# Mutating a minibinder against a PTS EIIA type-2 domain

The target is a PTS EIIA type-2 domain-containing protein from Erysipelotrichaceae.

Target sequence: MHFDTKEEILDFMIKKLEAENAVKPGFRKSVYKREKIGSTLLENGVAIPHGMPTEVNKTSIVVATLENPVKWSSHWADLIILLAVPENNANEFESMIIELYSLISNTEIIKTIKNAVHVDELL

Starting binder: NKIRVVVIANLEEDLERLNDEFMEEYGEEHPEFKEAFEKLREYWEEKYASAESDSSIQRVEILYAIILALLKKAGGVSAELIKLLAEFFKNQ

Here is the predicted structure of the unmutated complex.
Amino acid sequence: MHFDTKEEILDFMIKKLEAENAVKPGFRKSVYKREKIGSTLLENGVAIPHGMPTEVNKTSIVVATLENPVKWSSHWADLIILLAVPENNANEFESMIIELYSLISNTEIIKTIKNAVHVDELL
Amino acid sequence: NKIRVVVIANLEEDLERLNDEFMEEYGEEHPEFKEAFEKLREYWEEKYASAESDSSIQRVEILYAIILALLKKAGGVSAELIKLLAEFFKNQ
């Protein structure tokens, strides 16, 4: 199984949520529509794909890291956070995204996370 | 290309599971990690207690879940990551 394209990665991550009965059948299409309108990629290689709240049965998250970055619209991503959130209030959803953006835009935090991928969990 | 995932589809249940894993699996062997992680938990517990609405509570839960997933991705023993997170949240 190869994870070389944005679509392959999204398909895999969305399937994880479908298997958990976390989302409705229309969720998949809504994620692709959202990405088509404007990429959810942030400047540091983190993408935050999400679907329509009305297609979500329960709050769920999939966090994925890639060994090698993948083209994500006009740039490259290696950390993807798929959100399935039933919050219909646009201001509350936007506030959450802003707080998440503040966290993942921190260069030291993201660098530390990414470097841990290369260390064989020397636990 | 390889992909590694952390799935959180049962928010409260998965948060409890991840907290237990960090405290039991890593905390017993790594006292500095345990102390740092307990401080992070206290910060989020205060956030939960001060939340004024169901939407605010859910937002706090989602952010905490993402943080725990990132810690799980980092192998759980990165006291450096925990310290960076603690300093980040002190400055918010």

All structures and binding outcomes here are computed predictions, not measurements.

## V77I + F88Y

Q: Binder loop residue V77 has no stable target contact, while F88, in helix 4, rests against target S102, L103 and I109. What do isoleucine and tyrosine do?

A: The variant is predicted to be tolerated, and the starting design remains the current lead. I77 still makes no lasting contact. Y88 adds hydrogen bonds to target S102 and the L103 backbone, without an evident net gain.

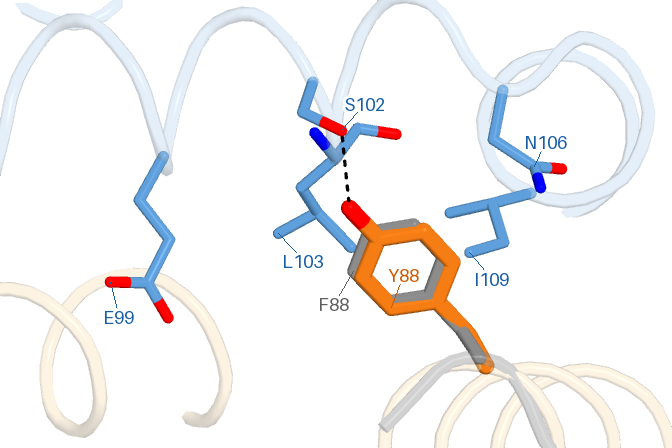
Binder F88Y near target S102, L103 and I109, with the old side chain gray, the new one orange and target residues blue. Here and below, any dashes link polar atoms that lie close in one sampled model; the text counts only contacts that most of the models share.

## N1S + I8F

Q: Binder N1 hydrogen-bonds to the target backbone at F3 and N68, and strand residue I8 pairs with target I61 through its backbone. How do serine and phenylalanine fare?

A: Computed binding goes up, making this variant the current lead. S1 adds a hydrogen bond to target D4, and F8 lays its ring against I61. Either could help, the ring plausibly by burying hydrophobic surface.

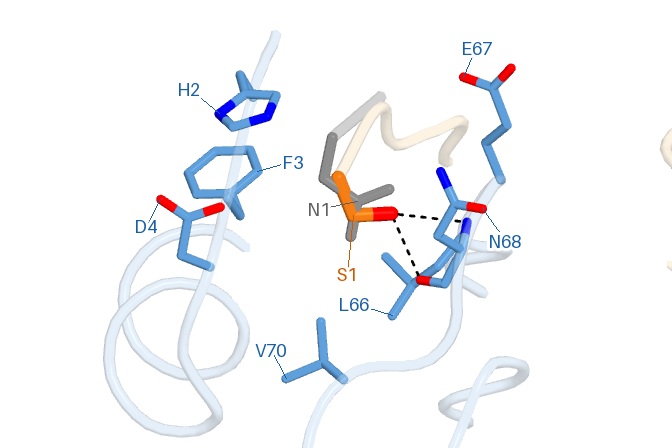
N1S beside target F3, D4 and N68.

## R59H + V77L

Q: Binder R59, in helix 3, forms salt bridges with target E92 and E99, while V77 makes no stable contact. What follows from histidine and leucine?

A: The pair is predicted to be damaging. L77 reaches target V119, and H59 hydrogen-bonds to the target backbone at N89 and E92. The salt bridges vanish, a likely cost of a shorter, mostly neutral side chain.

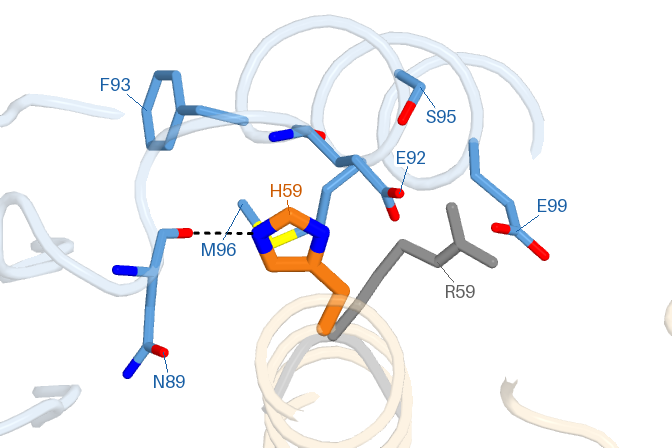
R59H near target N89, E92 and E99.

## V6F + N10L

Q: Binder V6 pairs with the backbone of target V63, and loop residue N10 hydrogen-bonds to target K58. What happens with larger hydrophobic residues?

A: Computed binding goes down sharply. F6 contacts target F12, M13 and K16, while binder V7 takes over the pairing with V63, suggesting a slipped strand. L10 cannot supply the side-chain hydrogen bond to K58.

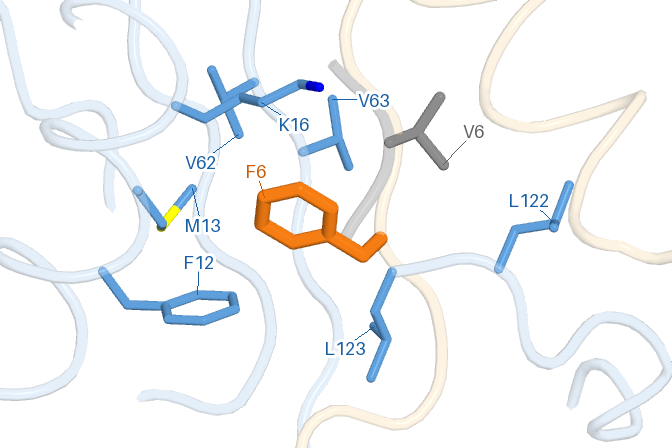
V6F among target F12, M13, K16 and V63.

## K2R + R4K

Q: Binder K2 and R4 pair with the target backbone at E67 and T65. Does exchanging these positive side chains matter?

A: The exchange is predicted to be damaging. Both residues keep their backbone bonds, and the contacts offer no clear explanation.

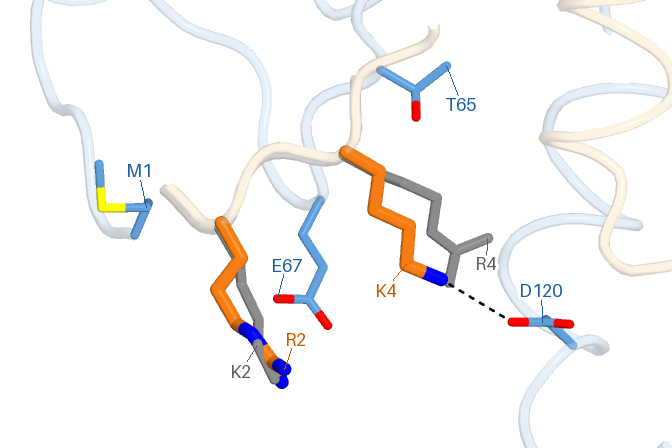
K2R + R4K beside target T65 and E67.

## V7E + G75E

Q: Binder strand residue V7 touches target K16 and V62, whereas loop residue G75 has no regular partner. What does glutamate do at both?

A: Computed binding goes down. The backbone of binder E75 bonds to target H118, but E7 loses V62 and sits near target E20, where like charges probably repel.

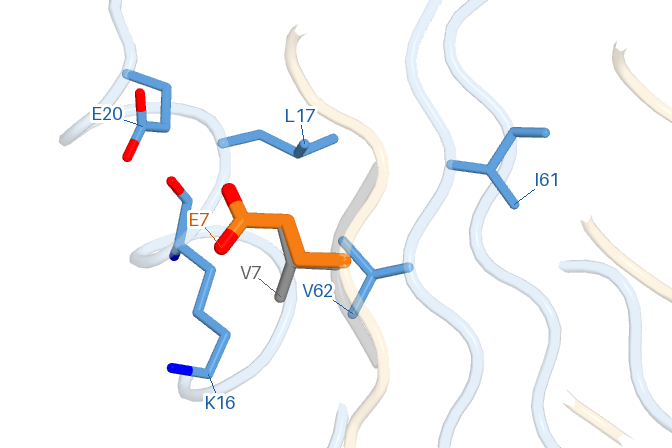
V7E near target K16, E20 and V62.

## V7M + A9L

Q: Binder V7 lies against target K16 and V62, and A9 touches target E20 while its backbone bonds to K58. How do longer nonpolar side chains fare?

A: They are predicted to be very damaging. M7 and L9 keep the side-chain contacts, but binder positions 9 and 10 lose their hydrogen bonds to target K58. Extra bulk may push this loop away.

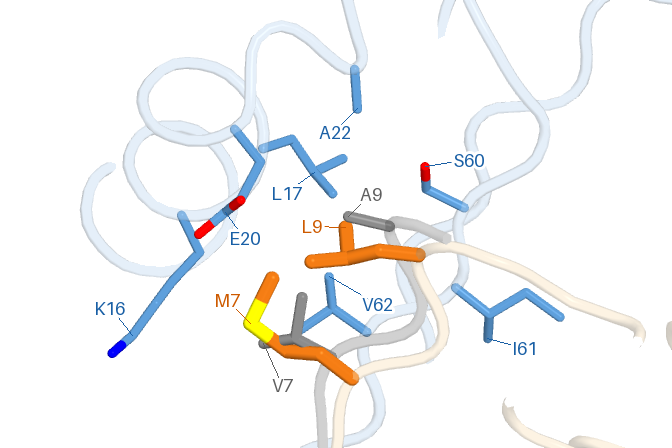
V7M + A9L near target K16, E20 and V62.

## V6M + F88I

Q: Binder V6 pairs with target V63, and F88 covers target S102, L103 and I109. What about methionine and isoleucine?

A: Computed binding goes down steeply. M6 keeps the pairing, while I88 loses S102. The strand may prefer valine's branched shape, or the helical patch may need a ring; this variant cannot separate the two.

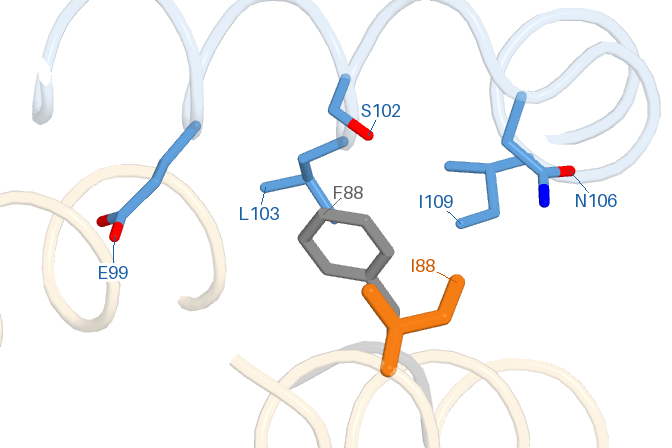
F88I facing target S102, L103 and I109.

## V7A + K73L

Q: Binder V7 contacts target K16 and V62, and K73, in helix 3, leans on target T65. What do alanine and leucine bring?

A: The combination is predicted to be advantageous and becomes the current lead. A7 touches only V62, L73 spreads across target V63, A64 and T65, and binder R4 gains a salt bridge to target D120. Leucine probably suits this largely nonpolar strand surface, and alanine may ease crowding.

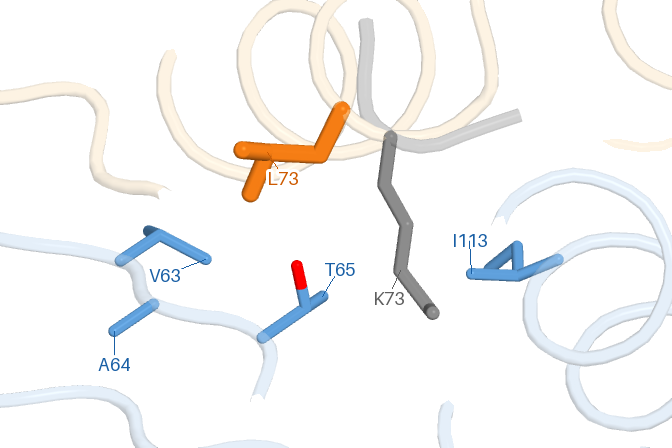
K73L against target V63, A64 and T65.

## A7V + N10Y

Q: Binder A7 touches target V62, and N10 now hydrogen-bonds to target E20 and K58. What if valine returns alongside a tyrosine?

A: Computed binding goes down substantially. V7 only grazes its target neighbours, and Y10 trades asparagine's bonds for contact with target T59. Since earlier leads carried valine, tyrosine is the likelier cause.

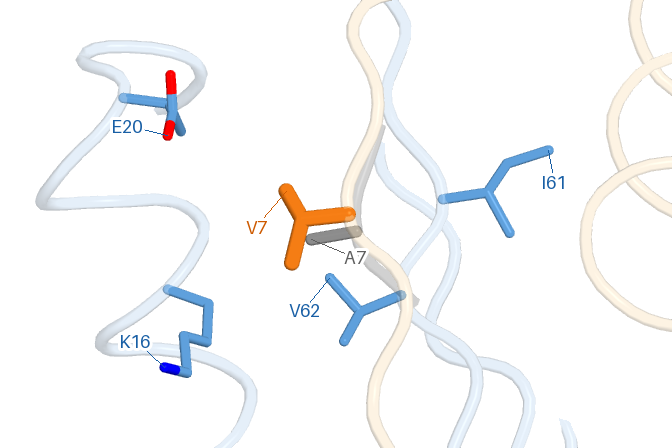
A7V near target K16, E20, I61 and V62.

## K2N + R4L

Q: Binder K2 lies along target E67, and R4 forms a salt bridge with target D120. What does removing both charges do?

A: It is predicted to be damaging. N2 gains contacts with target M1, H2 and F3, but binder S1 loses hydrogen bonds and L4 cannot bridge to D120. These acidic surroundings probably favor positive charge.

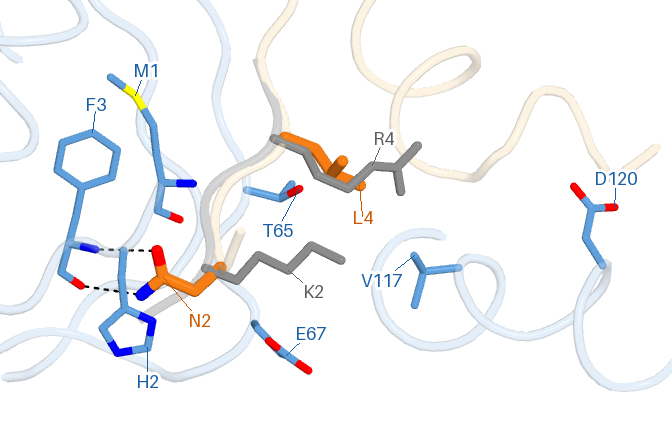
K2N + R4L near target F3, E67 and D120.

## F8W + Q92Y

Q: Binder F8 rests on target I61, and terminal Q92 only brushes target E99. How do tryptophan and tyrosine perform?

A: Computed binding goes down. W8 keeps I61 and Y92 settles against E99, but binder I62 loses I61 and N10 loses its bond to target K58. The larger ring at position 8 may displace its neighbours.

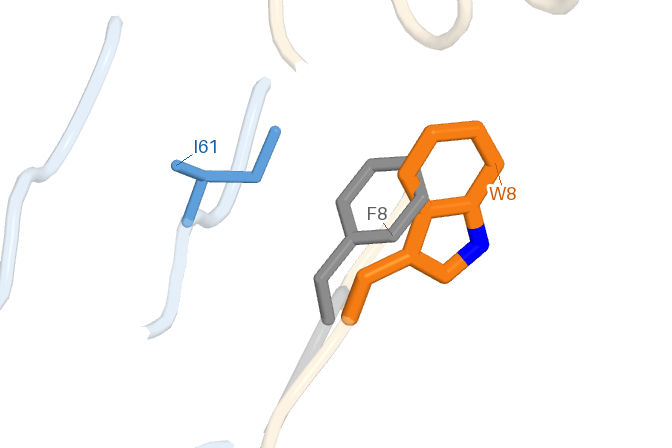
F8W beside target I61.

## V60A + L84Q

Q: Binder V60, in helix 3, has no stable target contact, while L84, in helix 4, touches target E108 and I109. What do alanine and glutamine change?

A: The variant is predicted to be tolerated, and the current lead stays. A60 still lacks a partner and Q84 only skims I109, suggesting that leucine's contacts here are dispensable.

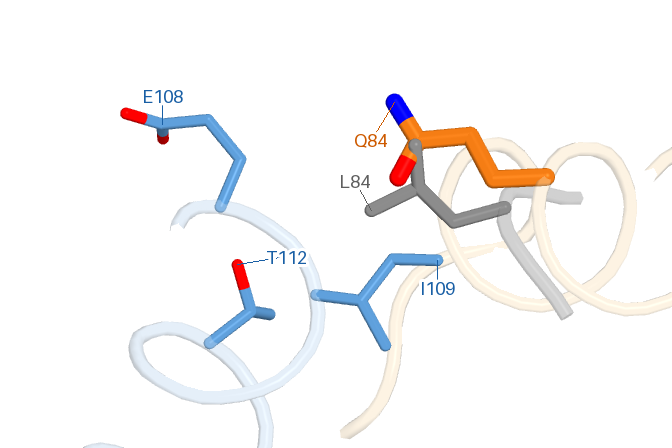
L84Q near target E108, I109 and T112.

## L11P + D54P

Q: Binder L11, in helix 1, touches target T59, and D54, in helix 3, grazes target N89. What does proline do at each?

A: The pair is predicted to be severely damaging. P11 keeps T59, P54 has no stable contact, and binder N10 loses its bond to target K58. Proline's rigid backbone may distort either helix.

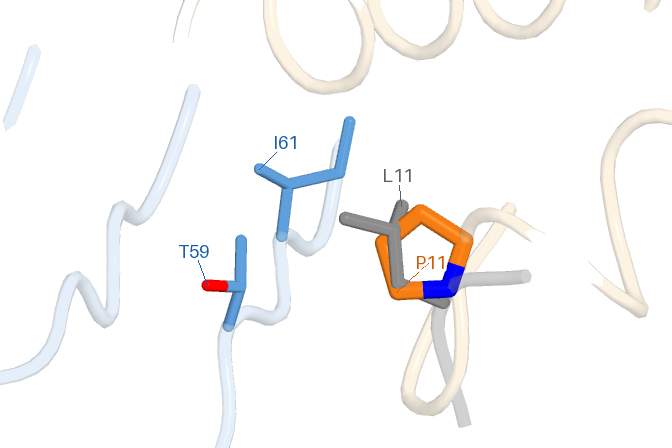
L11P near target T59 and I61.

## S55K + L73V

Q: In binder helix 3, S55 hydrogen-bonds to target N89, and L73 spans target V63, A64 and T65. How do lysine and valine compare?

A: Computed binding goes down markedly. K55 trades the N89 bond for a salt bridge to target E87, V73 loses A64, and binder Q58 loses packing contacts. Both mutations could loosen the helix's fit.

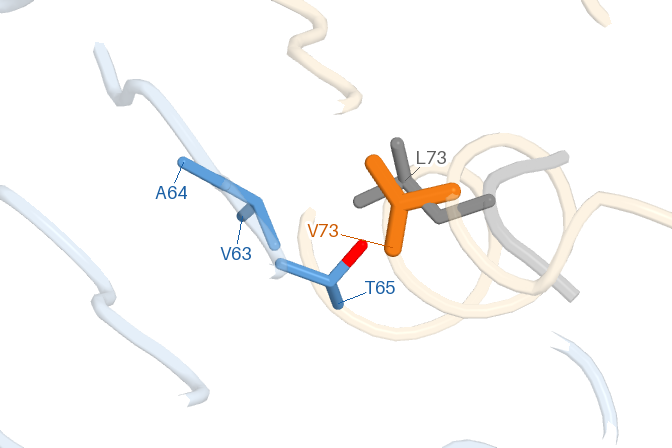
L73V beside target V63, A64 and T65.

## A65K + L84K

Q: Binder A65, in helix 3, lightly touches target I61, and L84 meets target E108 and I109. What happens with lysine at both?

A: The variant is predicted to be highly damaging, and the binder shifts position. K65 finds no stable partner and K84 only brushes E108. Since glutamine at 84 is tolerated, a long, charged residue at 65 is the stronger suspect.

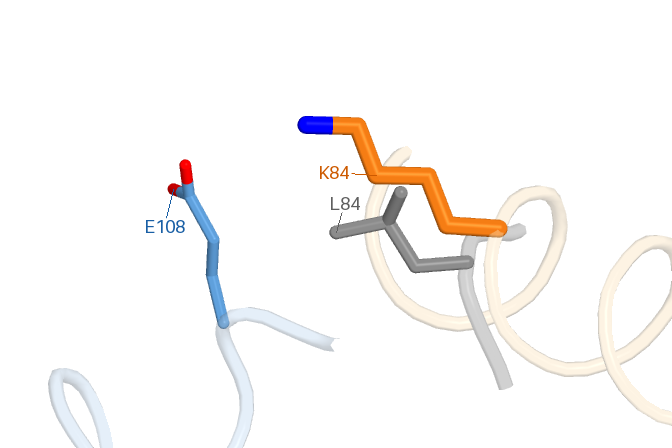
L84K near target E108, with the old binder overlaid on the new pose.

## R4K + E80Y

Q: Binder R4 bridges to target D120, and E80, in helix 4, touches target T112 close to the like-charged E108. What do lysine and tyrosine do?

A: They are predicted to be tolerated, leaving the current lead in place. K4 keeps the salt bridge. Y80 hydrogen-bonds to E108 but loses T112, perhaps an even trade.

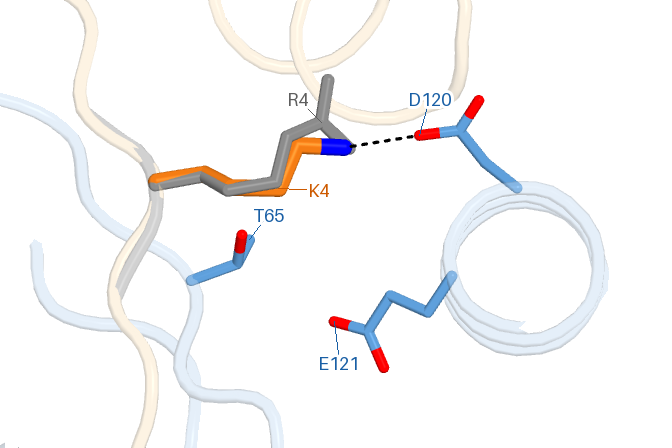
R4K near target T65, D120 and E121.

## What the predictions favor

The best design carries N1S + V7A + I8F + K73L, and its computed binding is far above the start's, with a confidently predicted interface.

Final binder: SKIRVVAFANLEEDLERLNDEFMEEYGEEHPEFKEAFEKLREYWEEKYASAESDSSIQRVEILYAIILALLKLAGGVSAELIKLLAEFFKNQ

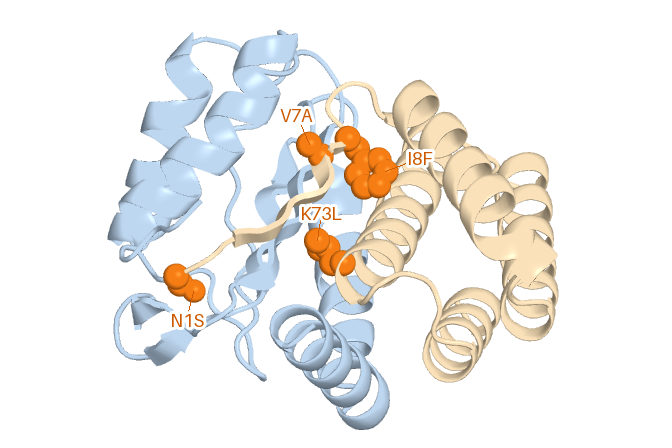
The final complex, with the target pale blue, the binder pale orange and mutated side chains as orange spheres.

The predictions favor a binder strand whose positions 2, 4, 6 and 8 pair with target E67, T65, V63 and I61. They favor valine at 6, a small residue at 7, phenylalanine at 8 and asparagine at 10, although the paired mutations leave individual credit uncertain.

Binder I62, I66, L70, L73, L81 and L85 cover the target's nonpolar surface, with an aromatic ring at 88 against L103 and I109. Positive charge suits binder 4, facing target D120, and 59, facing target E92 and E99.

The models argue against negative charge at binder 7, extra bulk at 6, 9 and 10, prolines at 11 and 54 together, and lysines at 65 and 84 together.